# Side-chain requirements of a nanobody against an ArsR family regulator

A surface that combines strand, loop and helix asks a binder to satisfy exposed backbone groups, cover nonpolar side chains and accommodate nearby charges all at once. The target here, an ArsR family transcriptional regulator from Thermoprotei, presents such a site to a nanobody (VHH). Every structure and outcome below is computed, and none rests on a binding measurement.

Target sequence: MSREQNTEKKLSLKVVYEDPDVVVLRAPNEDQLMEILKNLLKDKPMSVKELHSYLSGLASEDKIRRALTKLVNEGKVYVMNDGKYVIVGLE

Starting nanobody: QLQLVESGGGLVQAGGSLRLSCTASGSANEMGWFRQGPGKEREFVAVINYDGSRTLYVDSVKGRFTISRDNAKNTLYLQMNSLKSEDTAVYYCAAILFGDYIVIHWGKGTRVTVSS

In silico complex, binder last:
Amino acid sequence: MSREQNTEKKLSLKVVYEDPDVVVLRAPNEDQLMEILKNLLKDKPMSVKELHSYLSGLASEDKIRRALTKLVNEGKVYVMNDGKYVIVGLE
Amino acid sequence: QLQLVESGGGLVQAGGSLRLSCTASGSANEMGWFRQGPGKEREFVAVINYDGSRTLYVDSVKGRFTISRDNAKNTLYLQMNSLKSEDTAVYYCAAILFGDYIVIHWGKGTRVTVSS
Repeated sequence: MSREQNTEKKLSLKVVYEDPDVVVLRAPNEDQLMEILKNLLKDKPMSVKELHSYLSGLASEDKIRRALTKLVNEGKVYVMNDGKYVIVGLE
Repeated sequence: QLQLVESGGGLVQAGGSLRLSCTASGSANEMGWFRQGPGKEREFVAVINYDGSRTLYVDSVKGRFTISRDNAKNTLYLQMNSLKSEDTAVYYCAAILFGDYIVIHWGKGTRVTVSS
């Protein structure tokens, strides 16, 4: 089972169609992506590049940046000086 | 029906180099390389955006692999230097289309074997 398939299951993404050559997924909306990012950040602080590595093929870097900005503006995530994002509060 | 054809795989000694190519029948927003080693899950290697301004690599290949694309030829490249036995895998080209749906097109793969 590929890493993308395991990530898809952990993130509750719905596969619409799949064959050996093509995978079609319903893209997460911004609220769903925000939840995915919070869950990833529960493990440790991560940069955009690190988060994108987990979500490669599932969300573009630009979409991740927009979702992180919204999480920061809502007070749910904090940006450290080294560019890593940290979830605010208790797990 | 986007078609992807990889080439450039083969047997190489550790420390050697290979250049993989992937020709696409059309354009895609992001293109990338994934690999699957024996008994392992397919893992991310590298991705590049349309104009090449942004690239991302898995940590294990940083400084050794370089992803690039030639949009006039609809061709994606992976220059692999300083190869290690851990790099032995089938390498798959991926073309990714983002929208309301995410569409990931996969190539058939090209085998890279790195001998000690």

Each mutant is compared with the parent sequence, the best design up to that point. Numbering is sequential along each chain and follows no antibody convention.

## 1. F98S

Binder F98 rests against target loop residues A59 and S60. With serine in its place, predicted affinity decreases, and the mutant cannot be placed reliably on the target. A small polar side chain probably leaves uncovered the loop surface that the ring shields.

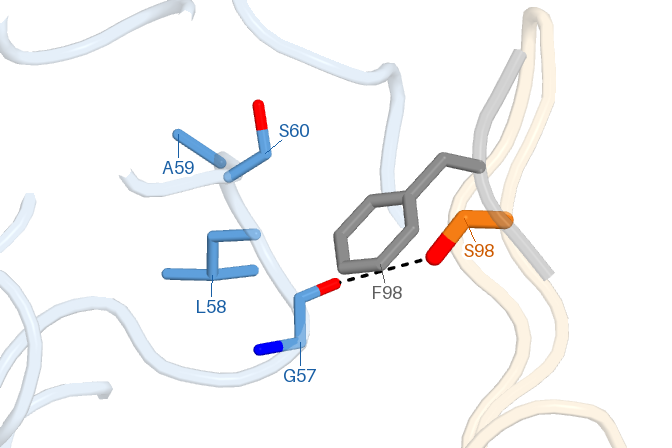
F98S beside target G57, L58, A59 and S60, with the old side chain in gray, the new one in orange and target residues in blue. The close-ups each come from a single predicted structure, whose polar contacts are dashed; the text counts only contacts that most of the models share.

## 2. L56Y

Tyrosine replaces binder L56, which touches K49, H52 and S53 on a target helix. The mutant is a poorer predicted binder, so leucine stays. No dependable binding geometry emerges, though the larger ring may be hard to accommodate among this parent's side chains.

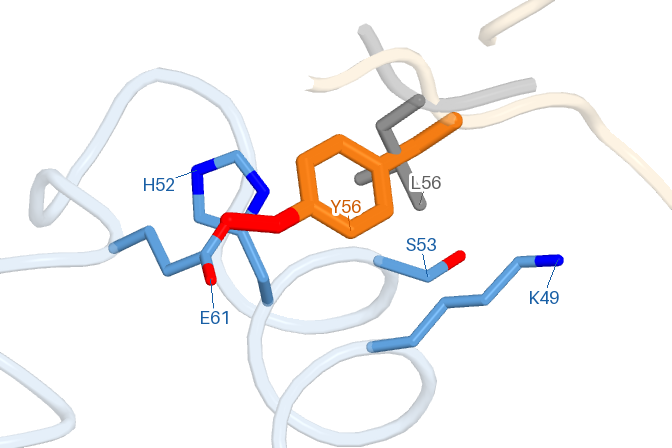
L56Y with target K49, H52, S53 and E61.

## 3. I96S

Binder I96 lies against target G57. Its mutation to serine is computed to be favorable and is carried forward. S96 still touches G57 and now hydrogen bonds to its backbone, which plausibly explains the gain, since glycine leaves its peptide groups accessible to a small polar partner. Elsewhere, binder E30 gains hydrogen bonds to target H52 and the G57 backbone, and binder V47 meets target S56.

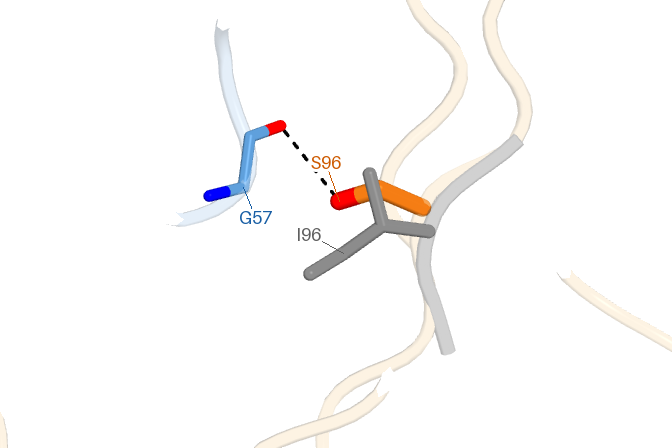
I96S next to target G57.

## 4. F98I

In the new parent sequence, binder F98 spans the target loop from G57 to S60. The isoleucine mutant is expected to be a much weaker binder, and its placement is uncertain. Hydrophobicity alone seems insufficient here, perhaps because a branched chain cannot cover the loop as a flat ring does.

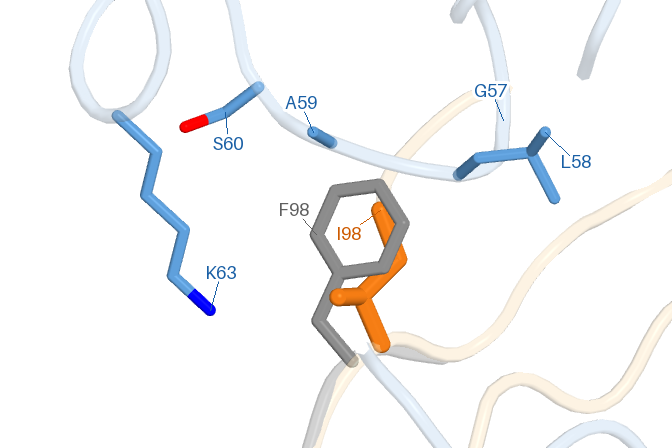
F98I with target residues G57 to S60 and K63.

## 5. S96Y+I102L

This mutant alters binder S96, the partner of target G57, and binder I102, which pairs with the backbone of target L25 and touches L25, A27 and L58. Predicted affinity decreases sharply, and neither mutation is kept. The complex is too uncertain to interpret. Crowding by tyrosine and the altered branching of leucine are both possible causes, which this mutant cannot separate.

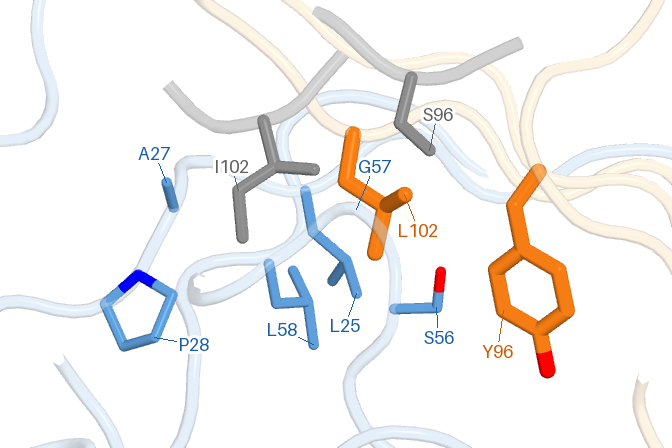
S96Y+I102L among target L25, A27, P28, S56, G57 and L58.

## 6. Y101S

Binder Y101 covers target strand residues V16, V24, L25 and R26. Serine here makes a far poorer predicted binder, with no well-defined orientation on the target. The likely cost is the loss of a broad ring able to shield the valines and lie along the arginine side chain.

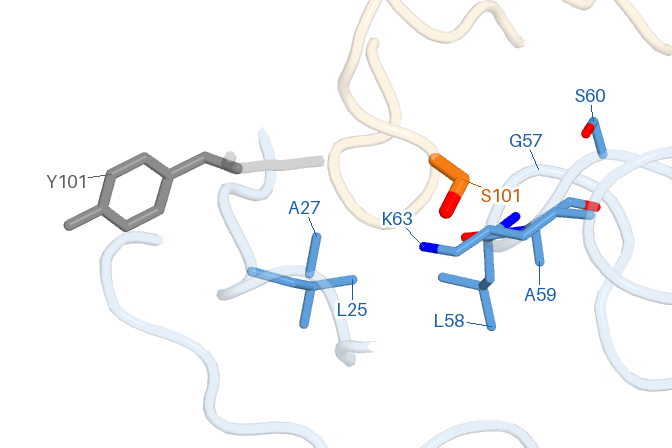
Y101S laid onto the parent's pose, near target L25, A27 and G57 to S60.

## 7. R54E

Binder R54 forms salt bridges with target E61 and D62, while sitting close to the like charge of target R65. Reversing its charge is computed to be strongly unfavorable. The new contacts cannot be assigned, but repulsion between glutamate and the acidic pair is a reasonable inference.

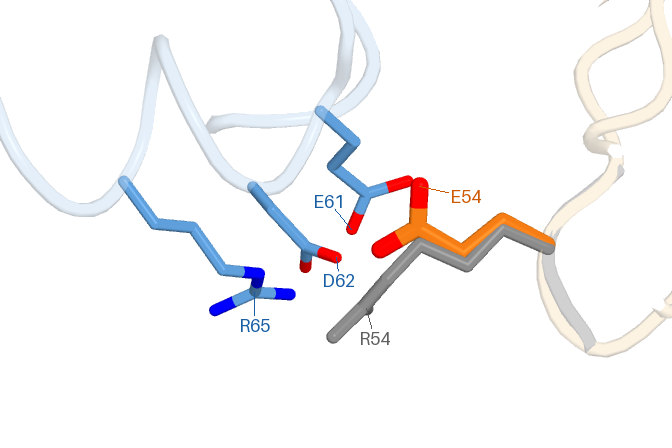
R54E superimposed on the parent's pose, with target E61, D62 and R65.

## 8. R54K

Lysine preserves the positive charge with which binder R54 engages target E61 and D62. Predicted affinity decreases steeply, and arginine is retained. No trustworthy complex is obtained. Positive charge alone is evidently not enough, and the reach or flat shape of the arginine guanidinium group may matter.

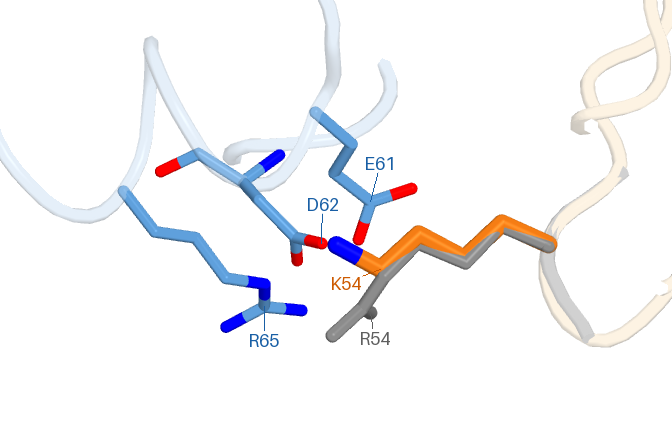
R54K laid onto the parent's pose beside target E61, D62 and R65.

## 9. L56I+H105Y

Binder L56 contacts target K49, H52 and S53, while binder H105 touches target V22. The double mutant is a better predicted binder and becomes the parent sequence. I56 and Y105 keep the partners of the residues they replace, so the contacts neither explain the gain nor assign it to one mutation.

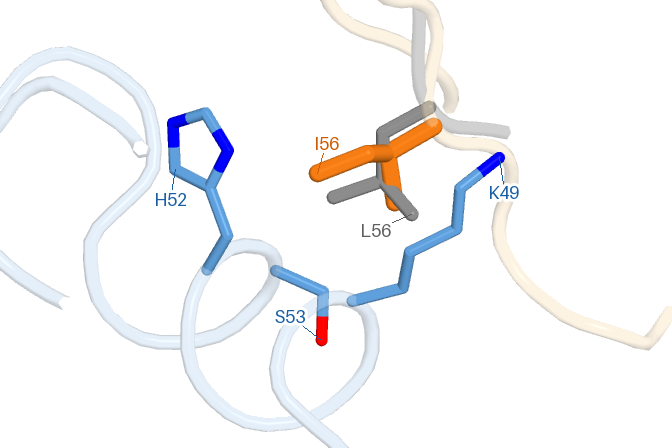
The L56I mutation with target K49, H52 and S53.

## 10. Y105H

Binder Y105, which lies against target V22, returns to histidine while I56 remains. The reversion is computed to be highly unfavorable, so tyrosine stays. H105 still touches V22, but binder T55 loses its backbone hydrogen bond to target K49. This points to Y105 as the source of the preceding gain, possibly because its larger, less polar ring covers valine better.

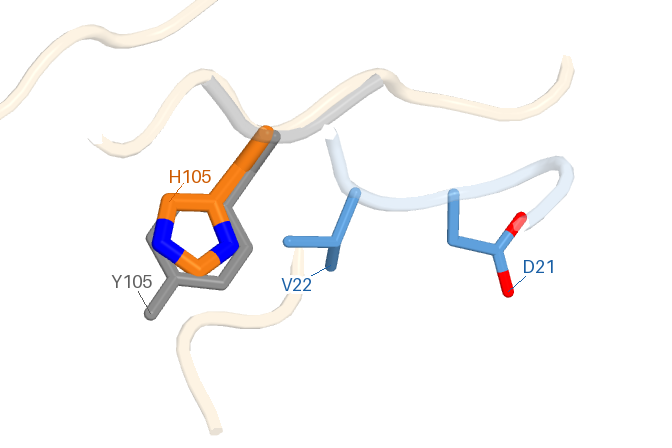
Y105H next to target D21 and V22.

## 11. I104M

Binder I104 shares a backbone hydrogen bond with target V23. With methionine there, the nanobody is expected to be a far weaker binder, and its position on the target is unresolved. Because β-branched residues favor extended backbones, isoleucine may hold this segment ready for strand pairing better than flexible methionine does.

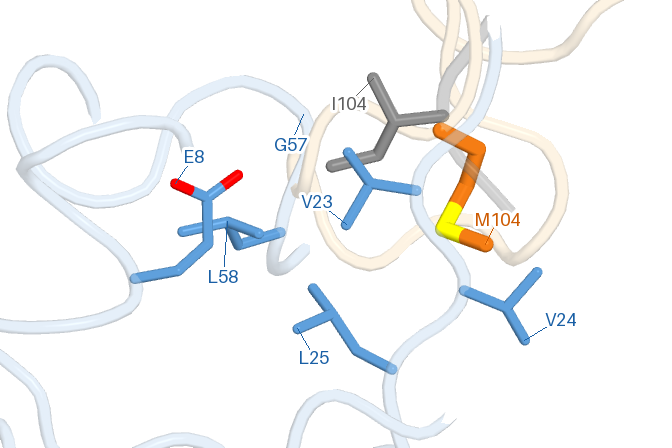
I104M overlaid on the parent's pose, with target E8, V23 to L25, G57 and L58.

## 12. I102L

Leucine alone now replaces binder I102, which pairs with target L25 and nestles among L25, A27 and L58. The result is a much poorer predicted binder that lacks a reliable docking arrangement. As the two side chains are isomers, shape or strand preference probably matters. This mutation could account for the loss with S96Y+I102L, leaving the effect of S96Y unknown.

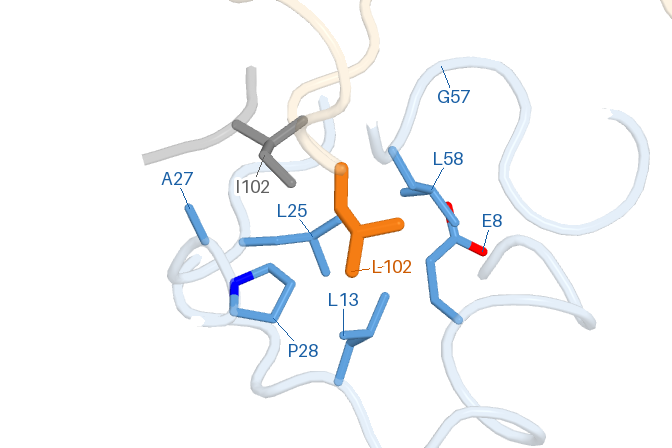
I102L laid onto the parent's pose, with target residues including L25, A27 and L58.

## 13. R54F

Phenylalanine removes the charge that binder R54 uses to bridge to target E61 and D62. Predicted affinity increases, and the mutation joins the parent sequence. F54 lies against different target residues, K49 and H52, where contact with the lysine methylenes and histidine ring may outweigh the lost salt bridges.

The wider interface also shifts. Binder F34 and S96 gain contact with target M1, and binder E30 with target G57. Binder F44 leaves target S56, binder I56 leaves target H52, and binder T55 loses its hydrogen bond to target K49.

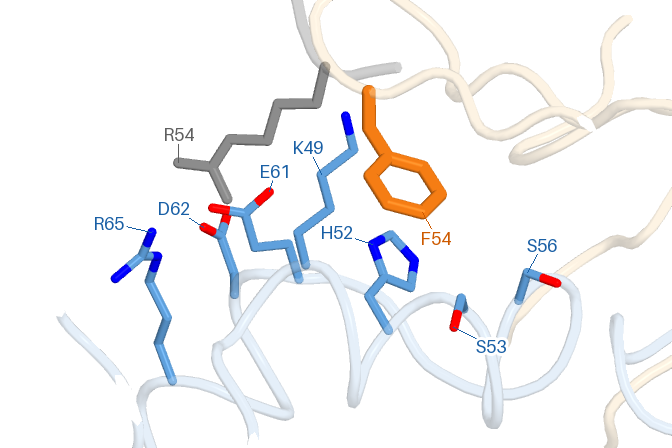
R54F with target K49, H52, S53, S56, E61, D62 and R65.

## 14. I56N

Binder I56 now touches only target S53. Asparagine leaves predicted affinity essentially unchanged and is not adopted. N56 contacts target K49 and hydrogen bonds to its backbone, binder F44 trades target R3 for S53 and S56, and binder V47 reaches target H52. These gains may be offset as binder E30 and F34 lose their close contact with target G57 and M1, respectively.

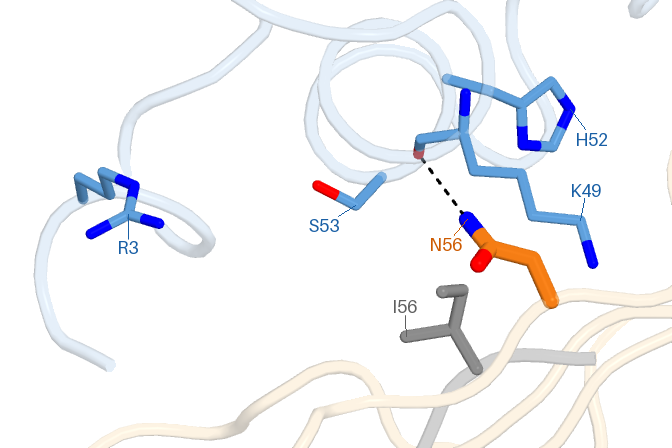
I56N among target R3, K49, H52 and S53.

## 15. I56Y

Tyrosine takes the place of binder I56 beside target S53. This mutant is expected to be a stronger binder and is carried forward. Y56 keeps the S53 contact and both touches and hydrogen bonds to target R3, while binder W106 gains contact with target M1. Tyrosine here is unfavorable in the starting design, so its value appears to depend on the intervening mutations, perhaps the rearrangement around F54.

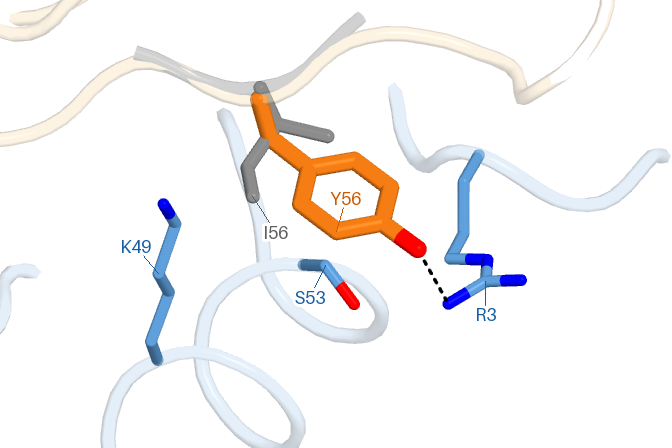
I56Y with target R3, K49 and S53.

## 16. I102Y

Binder I102, set among target L25, A27 and L58, is enlarged to tyrosine. The mutation is computed to be very unfavorable and yields no credible bound structure. The ring may be too bulky, and together with the leucine result this suggests a need for the compact, β-branched shape of isoleucine.

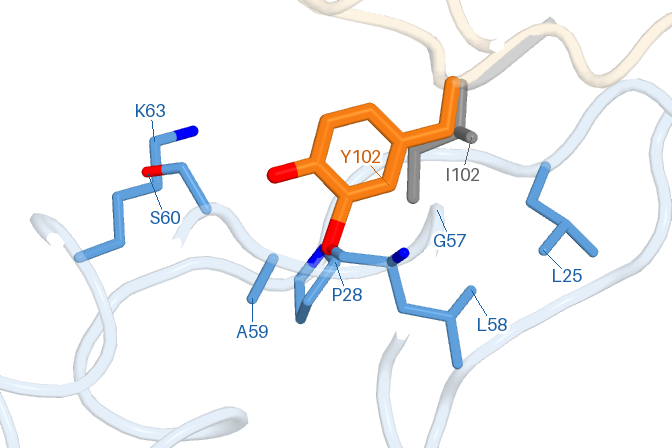
I102Y near target L25, P28, G57 to S60 and K63.

## 17. Y56Q

Glutamine replaces binder Y56, the partner of target R3 and S53. Predicted affinity decreases greatly, and tyrosine is retained. Q56 touches only S53, while binder E41 loses its hydrogen bond and contact with target Q5, and binder S96 parts from target M1. The rigid ring and its hydroxyl apparently help hold the target's N-terminal segment in a way that glutamine does not.

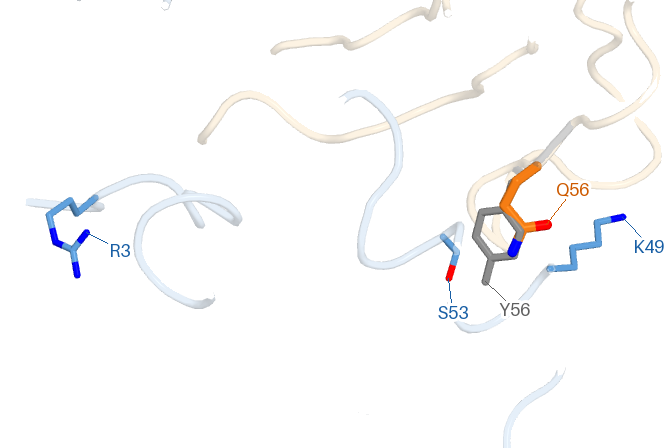
Y56Q beside target R3, K49 and S53.

## What the predictions favor

The best design overall is mutant 15, which carries R54F+L56Y+I96S+H105Y relative to the start. It is a far better predicted binder than the starting nanobody, and its interface is modelled with confidence.

Final sequence: QLQLVESGGGLVQAGGSLRLSCTASGSANEMGWFRQGPGKEREFVAVINYDGSFTYYVDSVKGRFTISRDNAKNTLYLQMNSLKSEDTAVYYCAASLFGDYIVIYWGKGTRVTVSS

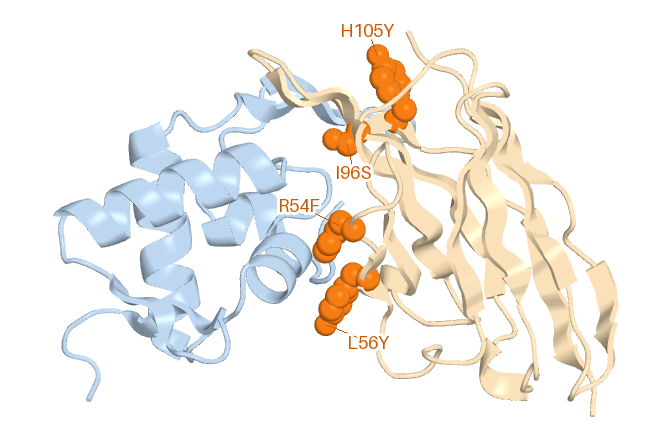
The whole final complex, with the target in pale blue, the binder in pale orange and the side chains that differ from the start as orange spheres.

The predictions favor a binder that pairs with the target's strand, joining the backbones of binder D100, I102, I104 and W106 to target A27, L25, V23 and D21, respectively. Binder K108 adds a salt bridge to target D21. Along this binder segment, isoleucine is preferred at 102 and 104, and tyrosine at 101 and 105, over the target's valines.

At the target's G57 loop, the preferred binder residues are a small hydrogen-bonding serine at 96 and an aromatic ring at 98. Binder position 54 does best with phenylalanine against the target helix, and in that setting tyrosine at 56 reaches target R3.

The changes to avoid in the binder are removing the rings at 98 or 101, substituting even similar nonpolar residues at 102 or 104, and placing glutamate or lysine at 54, glutamine at 56 or histidine at 105. Position 56 is best chosen together with the rest of the interface, since the same tyrosine can lower or raise predicted affinity according to its surroundings.